# Side-chain substitutions in a minibinder against a putative acetyltransferase

Target, a putative acetyltransferase protein: MTWTIRPPRAEDQEALADIYLSVRRETFVWVDPGKFHREDFAAHTNGETIFVCEHADGRLAGFLSLWPEDDFIHMLYISSEFQGVGAGTALLRSLPQWPQHKYRLKCLVNNRRAKAFYLSHGFQVTGNGASPEGDYEELSFFPV

Starting binder: QKFIEVNYYDLLVDLFNTYNGNLDKLSDEDKEYLEELFRLAKKVLFSIHDESEKQKKFYIFYEELQEIIAKIQ

Predicted structure:
Amino acid sequence: MTWTIRPPRAEDQEALADIYLSVRRETFVWVDPGKFHREDFAAHTNGETIFVCEHADGRLAGFLSLWPEDDFIHMLYISSEFQGVGAGTALLRSLPQWPQHKYRLKCLVNNRRAKAFYLSHGFQVTGNGASPEGDYEELSFFPV
Amino acid sequence: QKFIEVNYYDLLVDLFNTYNGNLDKLSDEDKEYLEELFRLAKKVLFSIHDESEKQKKFYIFYEELQEIIAKIQ
């Protein structure tokens, strides 16, 4: 399957907000779903670099948000329709200078699927902490 | 855990929602400073693991953001 990875366009904003809203409601089941709003996508990604994953039929499969000043992957979100078919890998491999550049992220300890994904791509546990959403680990990718 | 459970990111979201669409009410200098403070506050949240240090540094930037945003109102 061939994915198109590109910057966001103005016409993507509704679809990206929908992906962000639906995936958060499906993932954070201990949080009141009424606390997640469509406006959250723009607010949460303000000032970040976004990569969009587009399916061959034009539907958006997901996105990655990057804080490049700190090599920090803030978000990697794949809609449930497109999970497990390589969209996350395509986004990750599209990061600037991958795999010759360092990247890091915070992954909730209870998100075992996400952790397994990052470990399979060469990320290593480099730290841990606590947050209102739960305990997390810092995962880091070091250049090869 | 202690009494105060603060979601710092929610505080930044609230500020963003207040000023987004109202930037024309700020001077260019204040807009640039607001954007820089917002970036610095997010950097604290992304980079710092220790809760006490995170809270201290975050509120330095958050309080300054509030002062600038008050000029819109």
């Amino acid at each position: 399957m061939t994915w198109t990875i590109r910057p966001p366009r103005a016409e993507d904003q509704e679809a990206l907000a929908d992906i962000y809203l639906s995936v958060r409601r499906e993932t954070f089941v201990w949080v009141d779903p009424g606390k997640f709003h469509r406006e959250d996508f723009a607010a949460h990604t303000n000032g970040e670099t976004i990569f969009v994953c587009e399916h061959a039929d034009g539907r958006l499969a997901g996105f990655l948000s990057l804080w490049p000043e700190d090599d920090f992957i803030h978000m990697l979100y794949i809609s449930s329709e497109f999970q497990g078919v390589g969209a996350g890998t395509a986004l990750l491999r599209s990061l600037p200078q991958w795999p010759q550049h360092k990247y890091r992220l915070k992954c909730l300890v209870n998100n075992r699927r996400a952790k397994a994904f990052y470990l399979s791509h060469g990320f290593q546990v480099t730290g841990n902490g606590a947050s209102p959403e739960g305990d997390y680990e810092e995962l880091s990718f070091f250049p090869v | 855990q202690k009494f105060i459970e603060v979601n710092y990111y929610d505080l930044l979201v609230d500020l963003f929602n207040t000023y987004n669409g109202n930037l024309d009410k700020l001077s260019d200098e204040d807009k640039e400073y607001l954007e820089e403070l917002f970036r610095l506050a997010k950097k604290v949240l992304f980079s710092i693991h220790d809760e006490s240090e995170k809270q201290k540094k975050f509120y330095i930037f958050y309080e300054e953001l509030q002062e600038i945003i008050a000029k819109i109102q």

All structures and effects on binding described here were computed, not measured.

## Step 1: Ser47Thr/His49Asn

Ser47Thr/His49Asn improved predicted affinity over the starting design. Ser47, in binder helix 2, had hydrogen-bonded to target Asp70 and Arg104, whereas threonine packed against Asp70. In the following loop, Asn49 kept the histidine's contacts with target Tyr136 and traded packing on Glu138 for a hydrogen bond to Lys106. The pose shifted, and the backbone of binder Ile48 also bonded to Lys106. Better engagement of that lysine may explain the gain. The pair became the baseline.

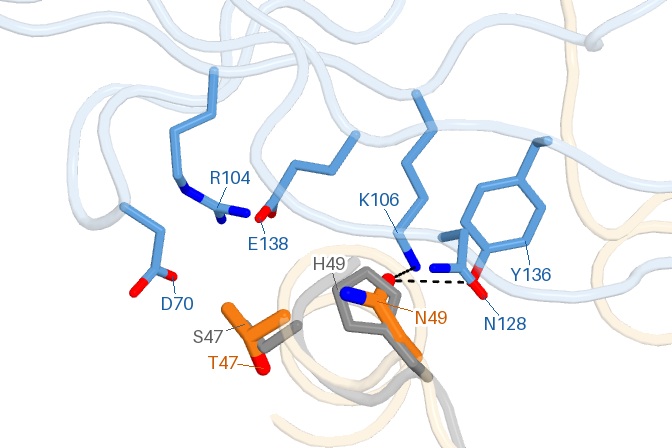
Ser47Thr/His49Asn near target Asp70, Arg104, Lys106 and Tyr136, with old side chains gray, new ones orange and target residues blue. These views use one predicted model apiece and draw its polar contacts as dashes; some don't hold up in repeat predictions, and the text doesn't count them.

## Step 2: Gln1Met/Tyr9Asp

Gln1Met/Tyr9Asp was expected to weaken the complex greatly, and gave no reliable pose. The binder's terminal Gln1 had paired backbones with target Leu76 and packed on Tyr77. Tyr9, in helix 1, had rested on target His44 and His74 and hydrogen-bonded to the latter. A short aspartate could hardly replace that ring, although either substitution might have been responsible. Neither was kept.

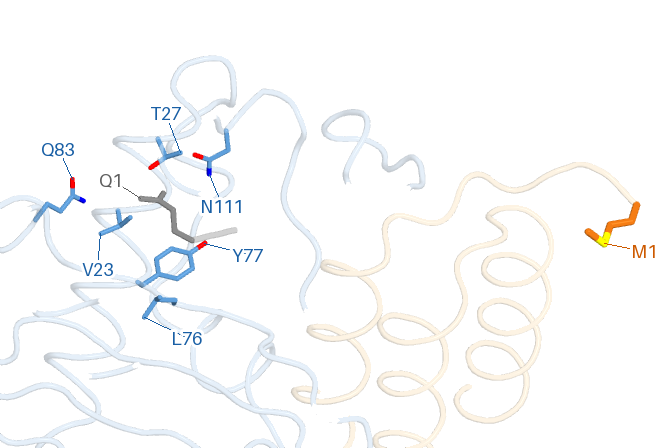
Gln1Met overlaid on the earlier pose, near target Leu76 and Tyr77.

## Step 3: Leu45Ser

In the Leu45Ser variant, predicted recognition of the target was far poorer than in the baseline, with no dependable binding mode. Leu45, in binder helix 2, had hydrogen-bonded to target Lys106 through its backbone. Serine has the same backbone groups, so the contacts did not explain the loss. The baseline stood.

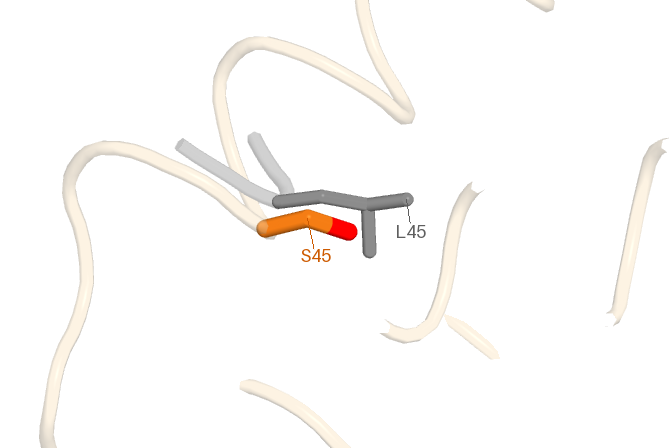
Leu45Ser, with no target residue close enough to draw.

## Step 4: Gln1Asn/Lys54Ala

Bearing Gln1Asn/Lys54Ala, the binder was predicted to bind much less strongly and had no well-defined placement. Asparagine shortened the terminal side chain that had packed on target Tyr77. Lys54, in helix 3, had lain near the like-charged target Lys106 but also hydrogen-bonded to Tyr136, so alanine removed a bonding group along with a possible repulsion. The two effects could not be separated, and both substitutions were discarded.

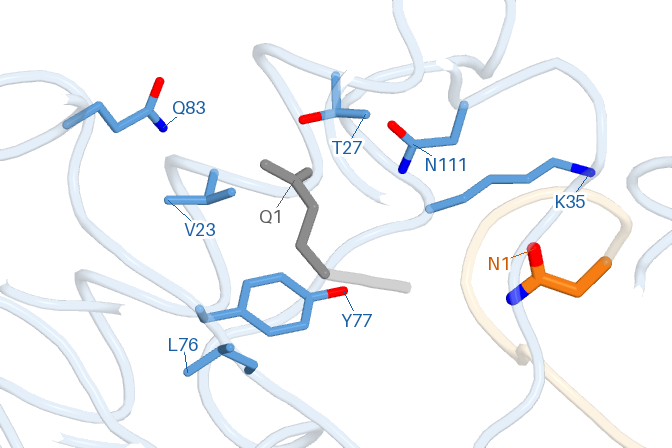
Gln1Asn overlaid on the earlier pose, near target Leu76 and Tyr77.

## Step 5: Phe38His/Leu45Ser

The Phe38His/Leu45Ser change helped predicted binding. Phe38, in helix 2, had made no persistent target contact, but histidine, whose ring carries polar nitrogens, hydrogen-bonded to the backbone of target Asn46. Ser45 preserved the backbone bond to target Lys106.

As the pose shifted, binder Phe3 settled on target Ser131 and Pro132, and binder Asn17 on target Glu39. Binder Asn7 left target Pro132, and binder Tyr9 lost its packing on target His44 and its bond to His74. Since Leu45Ser alone had fared badly on the same baseline, His38 apparently made the difference, at least alongside serine. Both were carried forward.

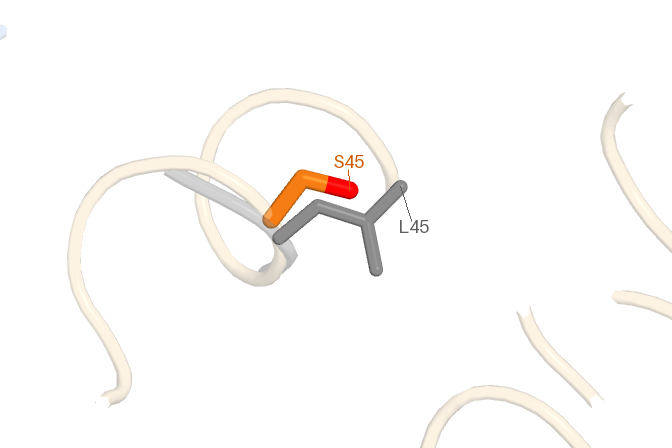
Leu45Ser, with no target residue within drawing range.

## Step 6: Glu36Lys/Ser45His/Lys54Ala

Predicted affinity fell steeply with Glu36Lys/Ser45His/Lys54Ala, and no convincing complex emerged. Binder Glu36, in helix 2, had lacked a stable target contact, Ser45 had bonded to target Lys106 through its backbone, and Lys54 had sat near that same lysine. Removing the like charge again brought no evident benefit, but the accompanying charge reversal and bulkier histidine obscured the cause. The baseline was retained.

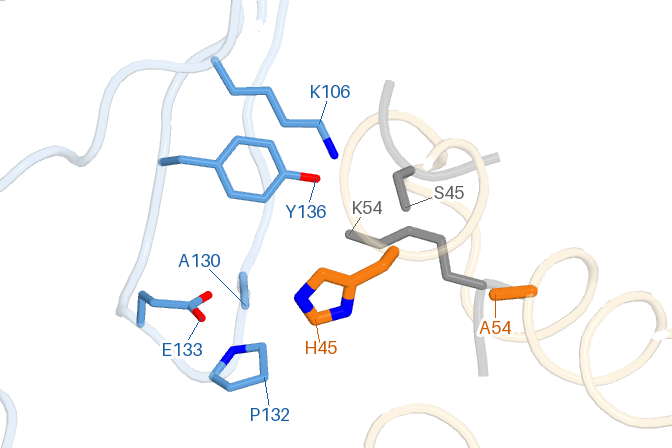
Ser45His and Lys54Ala near target Lys106, Ala130 and Tyr136.

## Step 7: Arg39Lys/Phe46Met

Arg39Lys/Phe46Met was expected to destabilize the complex severely, leaving its geometry uncertain. In binder helix 2, Arg39 had packed on target Trp67 and formed a salt bridge with Glu69. Phe46 had nestled against target Trp67, Phe72 and His74, its backbone bonded to Arg104. The substitutions conserved charge and hydrophobicity, respectively, but each replaced a flat group with a flexible chain, which perhaps suited this aromatic surface less well. Neither was adopted.

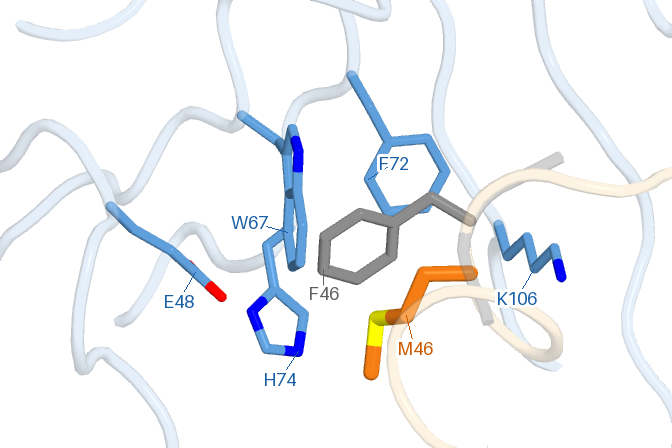
Phe46Met near target Trp67, Phe72 and His74.

## Step 8: Phe46His

With Phe46His, modelled recognition was far poorer than in the baseline, and the binder found no clear pose. Histidine offered a ring to target Trp67, Phe72 and His74, but a smaller and more polar one. This single substitution suggested that the patch needed the broad, nonpolar face of phenylalanine, which was retained.

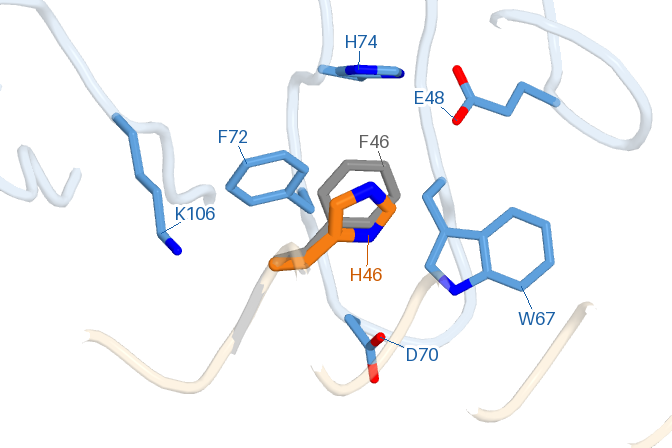
Phe46His near target Trp67, Phe72 and His74.

## Step 9: Glu63Met/Leu65Ala

The binder carrying Glu63Met/Leu65Ala was predicted to bind far more weakly and could not be placed reliably. Neither helix 3 residue had consistently touched the target, so interface contacts offered no explanation. Shortening the leucine might have loosened the binder's own packing. The pair was set aside.

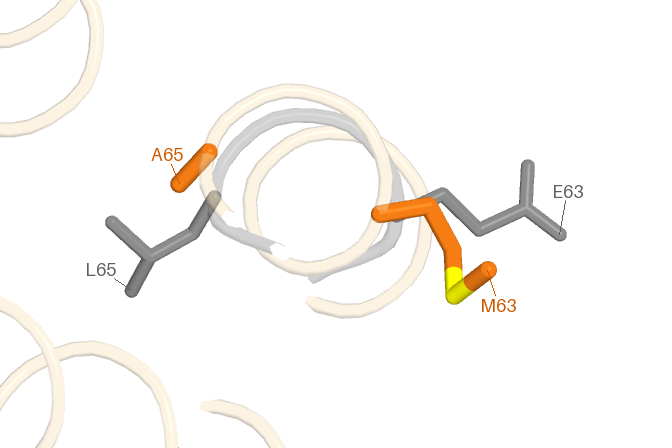
Glu63Met/Leu65Ala overlaid on the earlier pose, with no target residue close enough to draw.

## Step 10: Asn7Asp/Glu51Tyr

The Asn7Asp/Glu51Tyr change favored binding in the model. Position 7, in the binder's opening loop, made no lasting target contact before or after. Glu51, in helix 3, had only grazed target Ala130, and tyrosine established no regular contact at this stage. Binder Asn49 regained packing on target Tyr136, but this indirect change did not reveal which substitution mattered. Both entered the baseline.

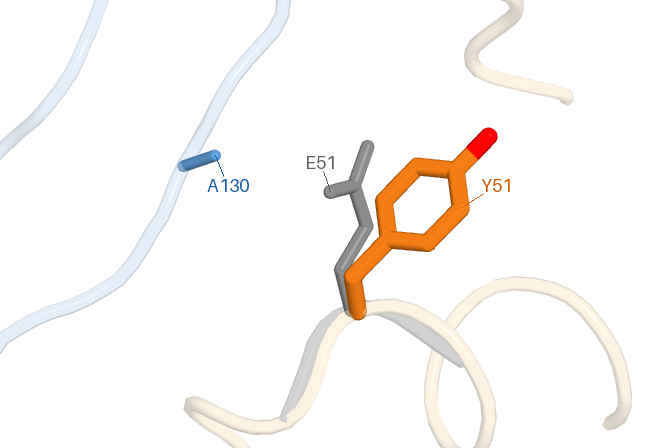
Glu51Tyr near target Ala130.

## Step 11: Leu12Asn/His38Glu

Leu12Asn/His38Glu sharply diminished predicted affinity and left the pose unresolved. Leu12, in binder helix 1, had just brushed target Ala43. His38 had packed on target Asn46 and hydrogen-bonded to both its side chain and its backbone. Glutamate lacks the ring and ordinarily cannot donate a hydrogen bond, a plausible cause, though the polar Asn12 might also have disturbed the fold. The baseline was unchanged.

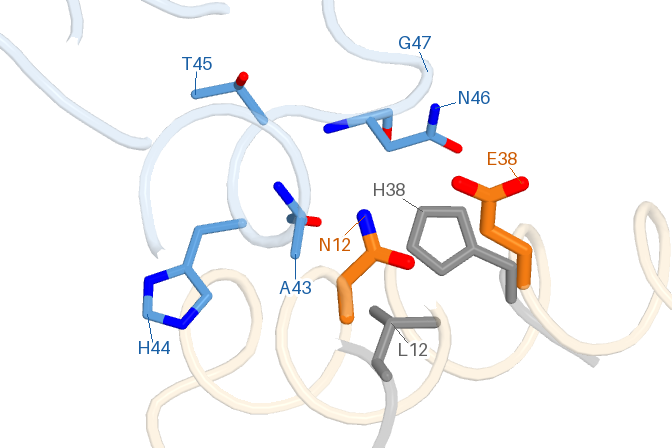
Leu12Asn/His38Glu overlaid on the earlier pose, near target Ala43 and Asn46.

## Step 12: Lys43Leu/Asn49Lys

Lys43Leu/Asn49Lys was expected to weaken the complex markedly, and yielded no trustworthy arrangement. Leucine could not maintain the salt bridge from binder Lys43, in helix 2, to target Asp70. Asn49 had packed on target Asn128 and Tyr136 and hydrogen-bonded to the tyrosine; its replacement put a long, positive side chain near target Lys106. Either mismatch could have contributed, and neither substitution was kept.

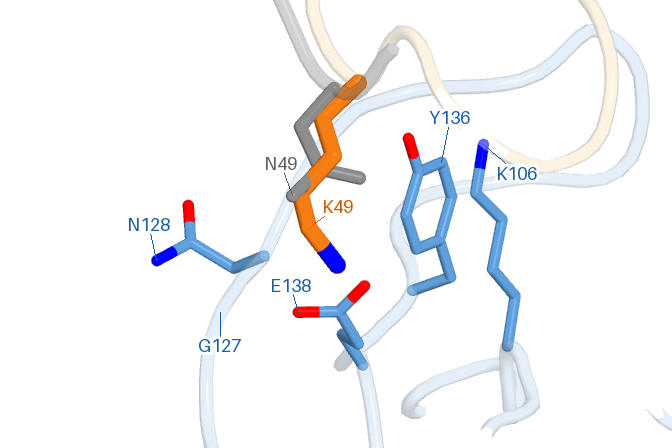
Asn49Lys overlaid on the earlier pose, near target Lys106, Asn128 and Tyr136.

## Step 13: Phe46Leu

In the Phe46Leu variant, computed recognition was much poorer, with no settled binding mode. Leucine remained hydrophobic but presented no flat ring to target Trp67, Phe72 and His74. Together with the histidine and methionine variants, this implied that the site needed both aromatic shape and nonpolar character. Phe46 stayed.

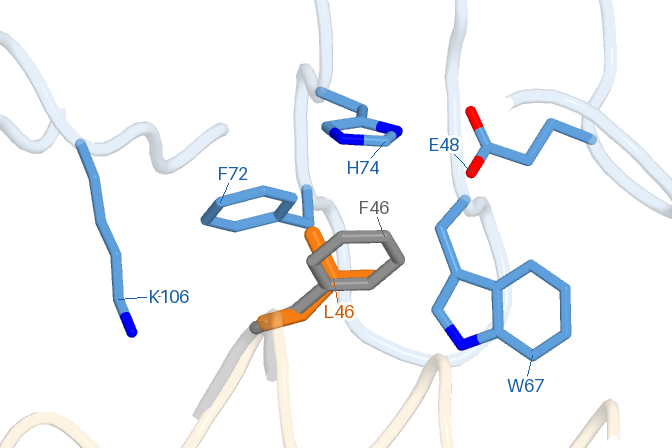
Phe46Leu overlaid on the earlier pose, near target Trp67, Phe72 and His74.

## Step 14: Phe3Tyr/Glu5Lys/Arg39Ile

Bearing Phe3Tyr/Glu5Lys/Arg39Ile, the binder was predicted to bind far less strongly and lacked a credible pose. In its opening loop, Phe3 had packed on target Ala130, Ser131 and Pro132, and Glu5 on Pro132. The substitutions added a hydroxyl and reversed a charge there, while Ile39 forfeited the salt bridge to target Glu69. Both variants lacking Arg39 had now fared poorly, though neither isolated it. All three substitutions were dropped.

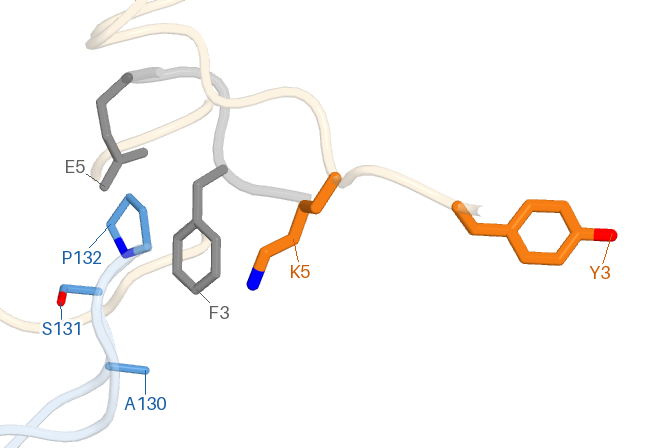
Phe3Tyr and Glu5Lys overlaid on the earlier pose, near target Ala130, Ser131 and Pro132.

## Step 15: Phe3Ala/Lys42Pro

The Phe3Ala/Lys42Pro change badly hurt predicted binding, and no clear complex formed in the model. Alanine removed the ring lying along target Ala130 to Pro132. Binder Lys42 had hydrogen-bonded to the backbone of target His44, packed on Trp67 and Glu48, and formed a salt bridge with that glutamate. Proline lacked its reach and charge and might also have distorted helix 2. The baseline stood.

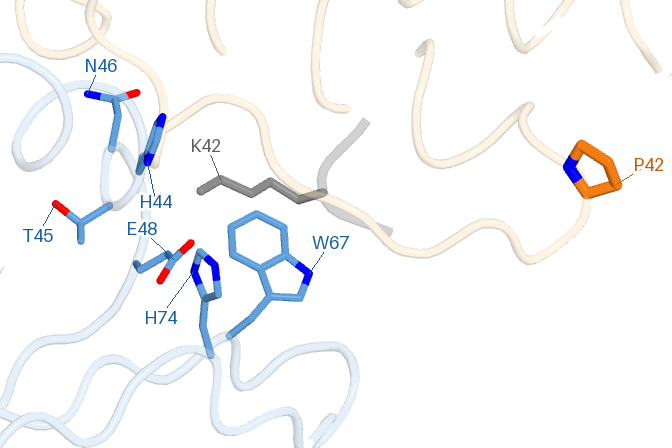
Lys42Pro overlaid on the earlier pose, near target His44, Glu48 and Trp67.

## Step 16: Gly21Glu

Gly21Glu raised predicted affinity above the baseline. Neither residue at this helix 1 position maintained a target contact. Glutamate favors helices more than glycine does, so the effect may have arisen within the binder. Elsewhere, binder Tyr9 recovered its hydrogen bond to target His74, and binder Lys43 gained a salt bridge to target Glu69. The gain came even though binder Phe3 left target Ala130 to Pro132 and binder Asp7 approached the like-charged target Glu133. Glu21 was carried forward.

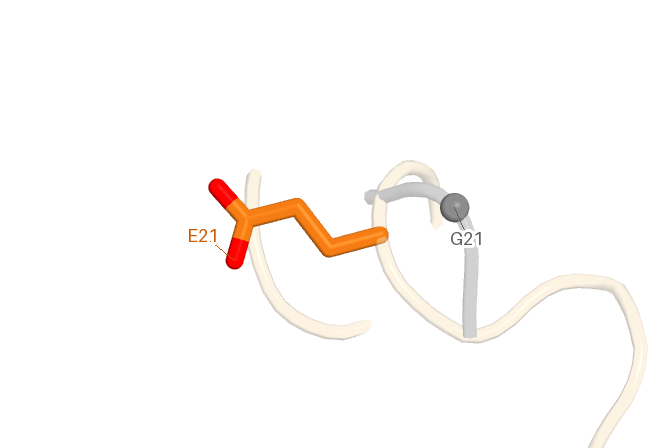
Gly21Glu with the old binder overlaid on the new pose and no target residue close enough to draw.

## Step 17: Asp7Glu/Phe16Trp/Lys43Gly

Asp7Glu/Phe16Trp/Lys43Gly was expected to weaken the complex greatly, and its pose was indeterminate. Glu7 retained the negative charge near target Glu133. Tryptophan enlarged the helix 1 ring that had packed on target Ala42, Ala43 and Asn46, possibly crowding them. Glycine removed the salt bridges to target Glu69 and Asp70 and may have loosened helix 2. No single cause was established, and the variant was discarded.

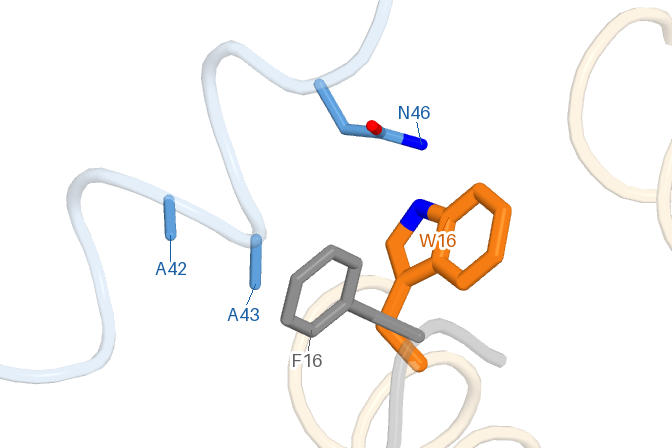
Phe16Trp overlaid on the earlier pose, near target Ala42, Ala43 and Asn46.

## Step 18: Asp7Ala/Lys42Arg/Asn49Phe

For Asp7Ala/Lys42Arg/Asn49Phe, predicted recognition fell far below the baseline, with no reliable placement. Alanine removed the like charge near target Glu133. Arginine kept the charge of Lys42 but brought a broader head group to target His44, Glu48 and Trp67. The phenylalanine side chain could make none of Asn49's hydrogen bonds to target Lys106, Tyr136 and Glu138. Either of the latter substitutions might have outweighed any electrostatic relief. None was kept.

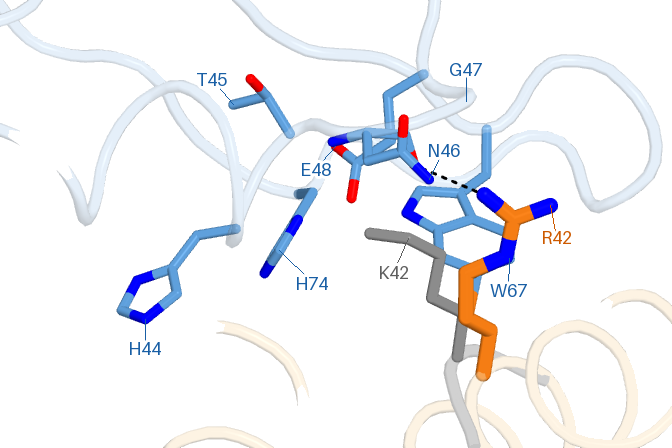
Lys42Arg near target His44, Glu48 and Trp67.

## Step 19: Lys2Glu/Tyr8Val/Leu23Lys

With Lys2Glu/Tyr8Val/Leu23Lys, the binder was predicted to bind more strongly. Loop positions 2 and 23 and helix 1 position 8 had no sustained target contacts before or after. Elsewhere, binder Asp7 gained packing on target Pro132, while binder Lys42 gained a hydrogen bond to the backbone of target Asn46 and lost its packing on Glu48. The benefit appeared indirect and could not be assigned to one substitution. All three were kept.

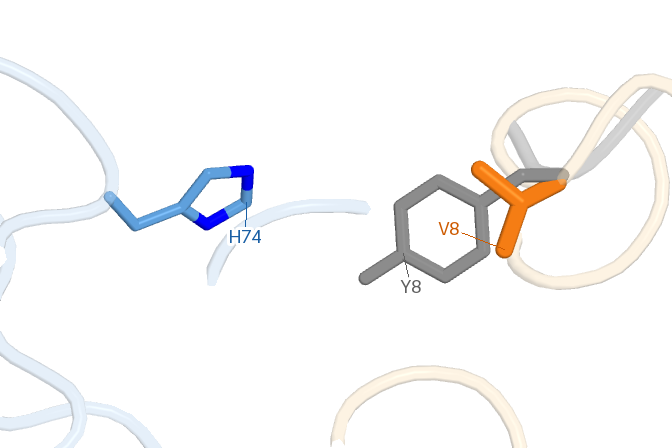
Tyr8Val near target His74.

## The resulting design

The best design combined the substitutions from steps 1, 5, 10, 16 and 19. Its predicted binding was far better than that of the starting design, and its interface was modelled with confidence.

Final binder: QEFIEVDVYDLLVDLFNTYNENKDKLSDEDKEYLEELHRLAKKVSFTINDYSEKQKKFYIFYEELQEIIAKIQ

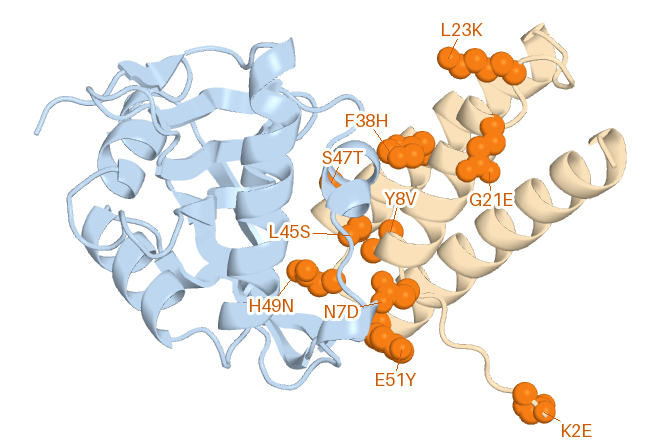
The final complex, with the target pale blue, the binder pale orange and side chains that differ from the start shown as orange spheres.

## What the target favors

The predictions favored an interface centered on binder helix 2. The clearest preference was for phenylalanine at position 46, against target Trp67, Phe72 and His74. Around it, binder Arg39, Lys42 and Lys43 supplied positive charge to target Glu48, Glu69 and Asp70, while binder His38 offered a ring to pack on target Asn46 and a hydrogen bond to the nearby backbone.

Beyond that helix, the models favored a compact polar residue at position 49, where asparagine bonded to target Lys106, Tyr136 and Glu138. The binder backbone at positions 45, 46 and 48 held target Arg104 and Lys106. In helix 1, the aromatic Tyr9 covered target His44 and His74, and the nonpolar Val13 and Phe16 covered the area around target Ala43. At the edges of the final model, binder Asp7 and Asp10 paired with target Lys35, and binder Tyr51 packed on target Ala130 and Ser131.

The predictions argued most directly against histidine or leucine at position 46, and against Ser45 without His38. Less certainly, because the substitutions came in groups, they disfavored altering the basic residues at 39, 42 and 43, placing acids at 9 or 38, enlarging 16 or 49, and removing Lys54 merely to relieve a like charge.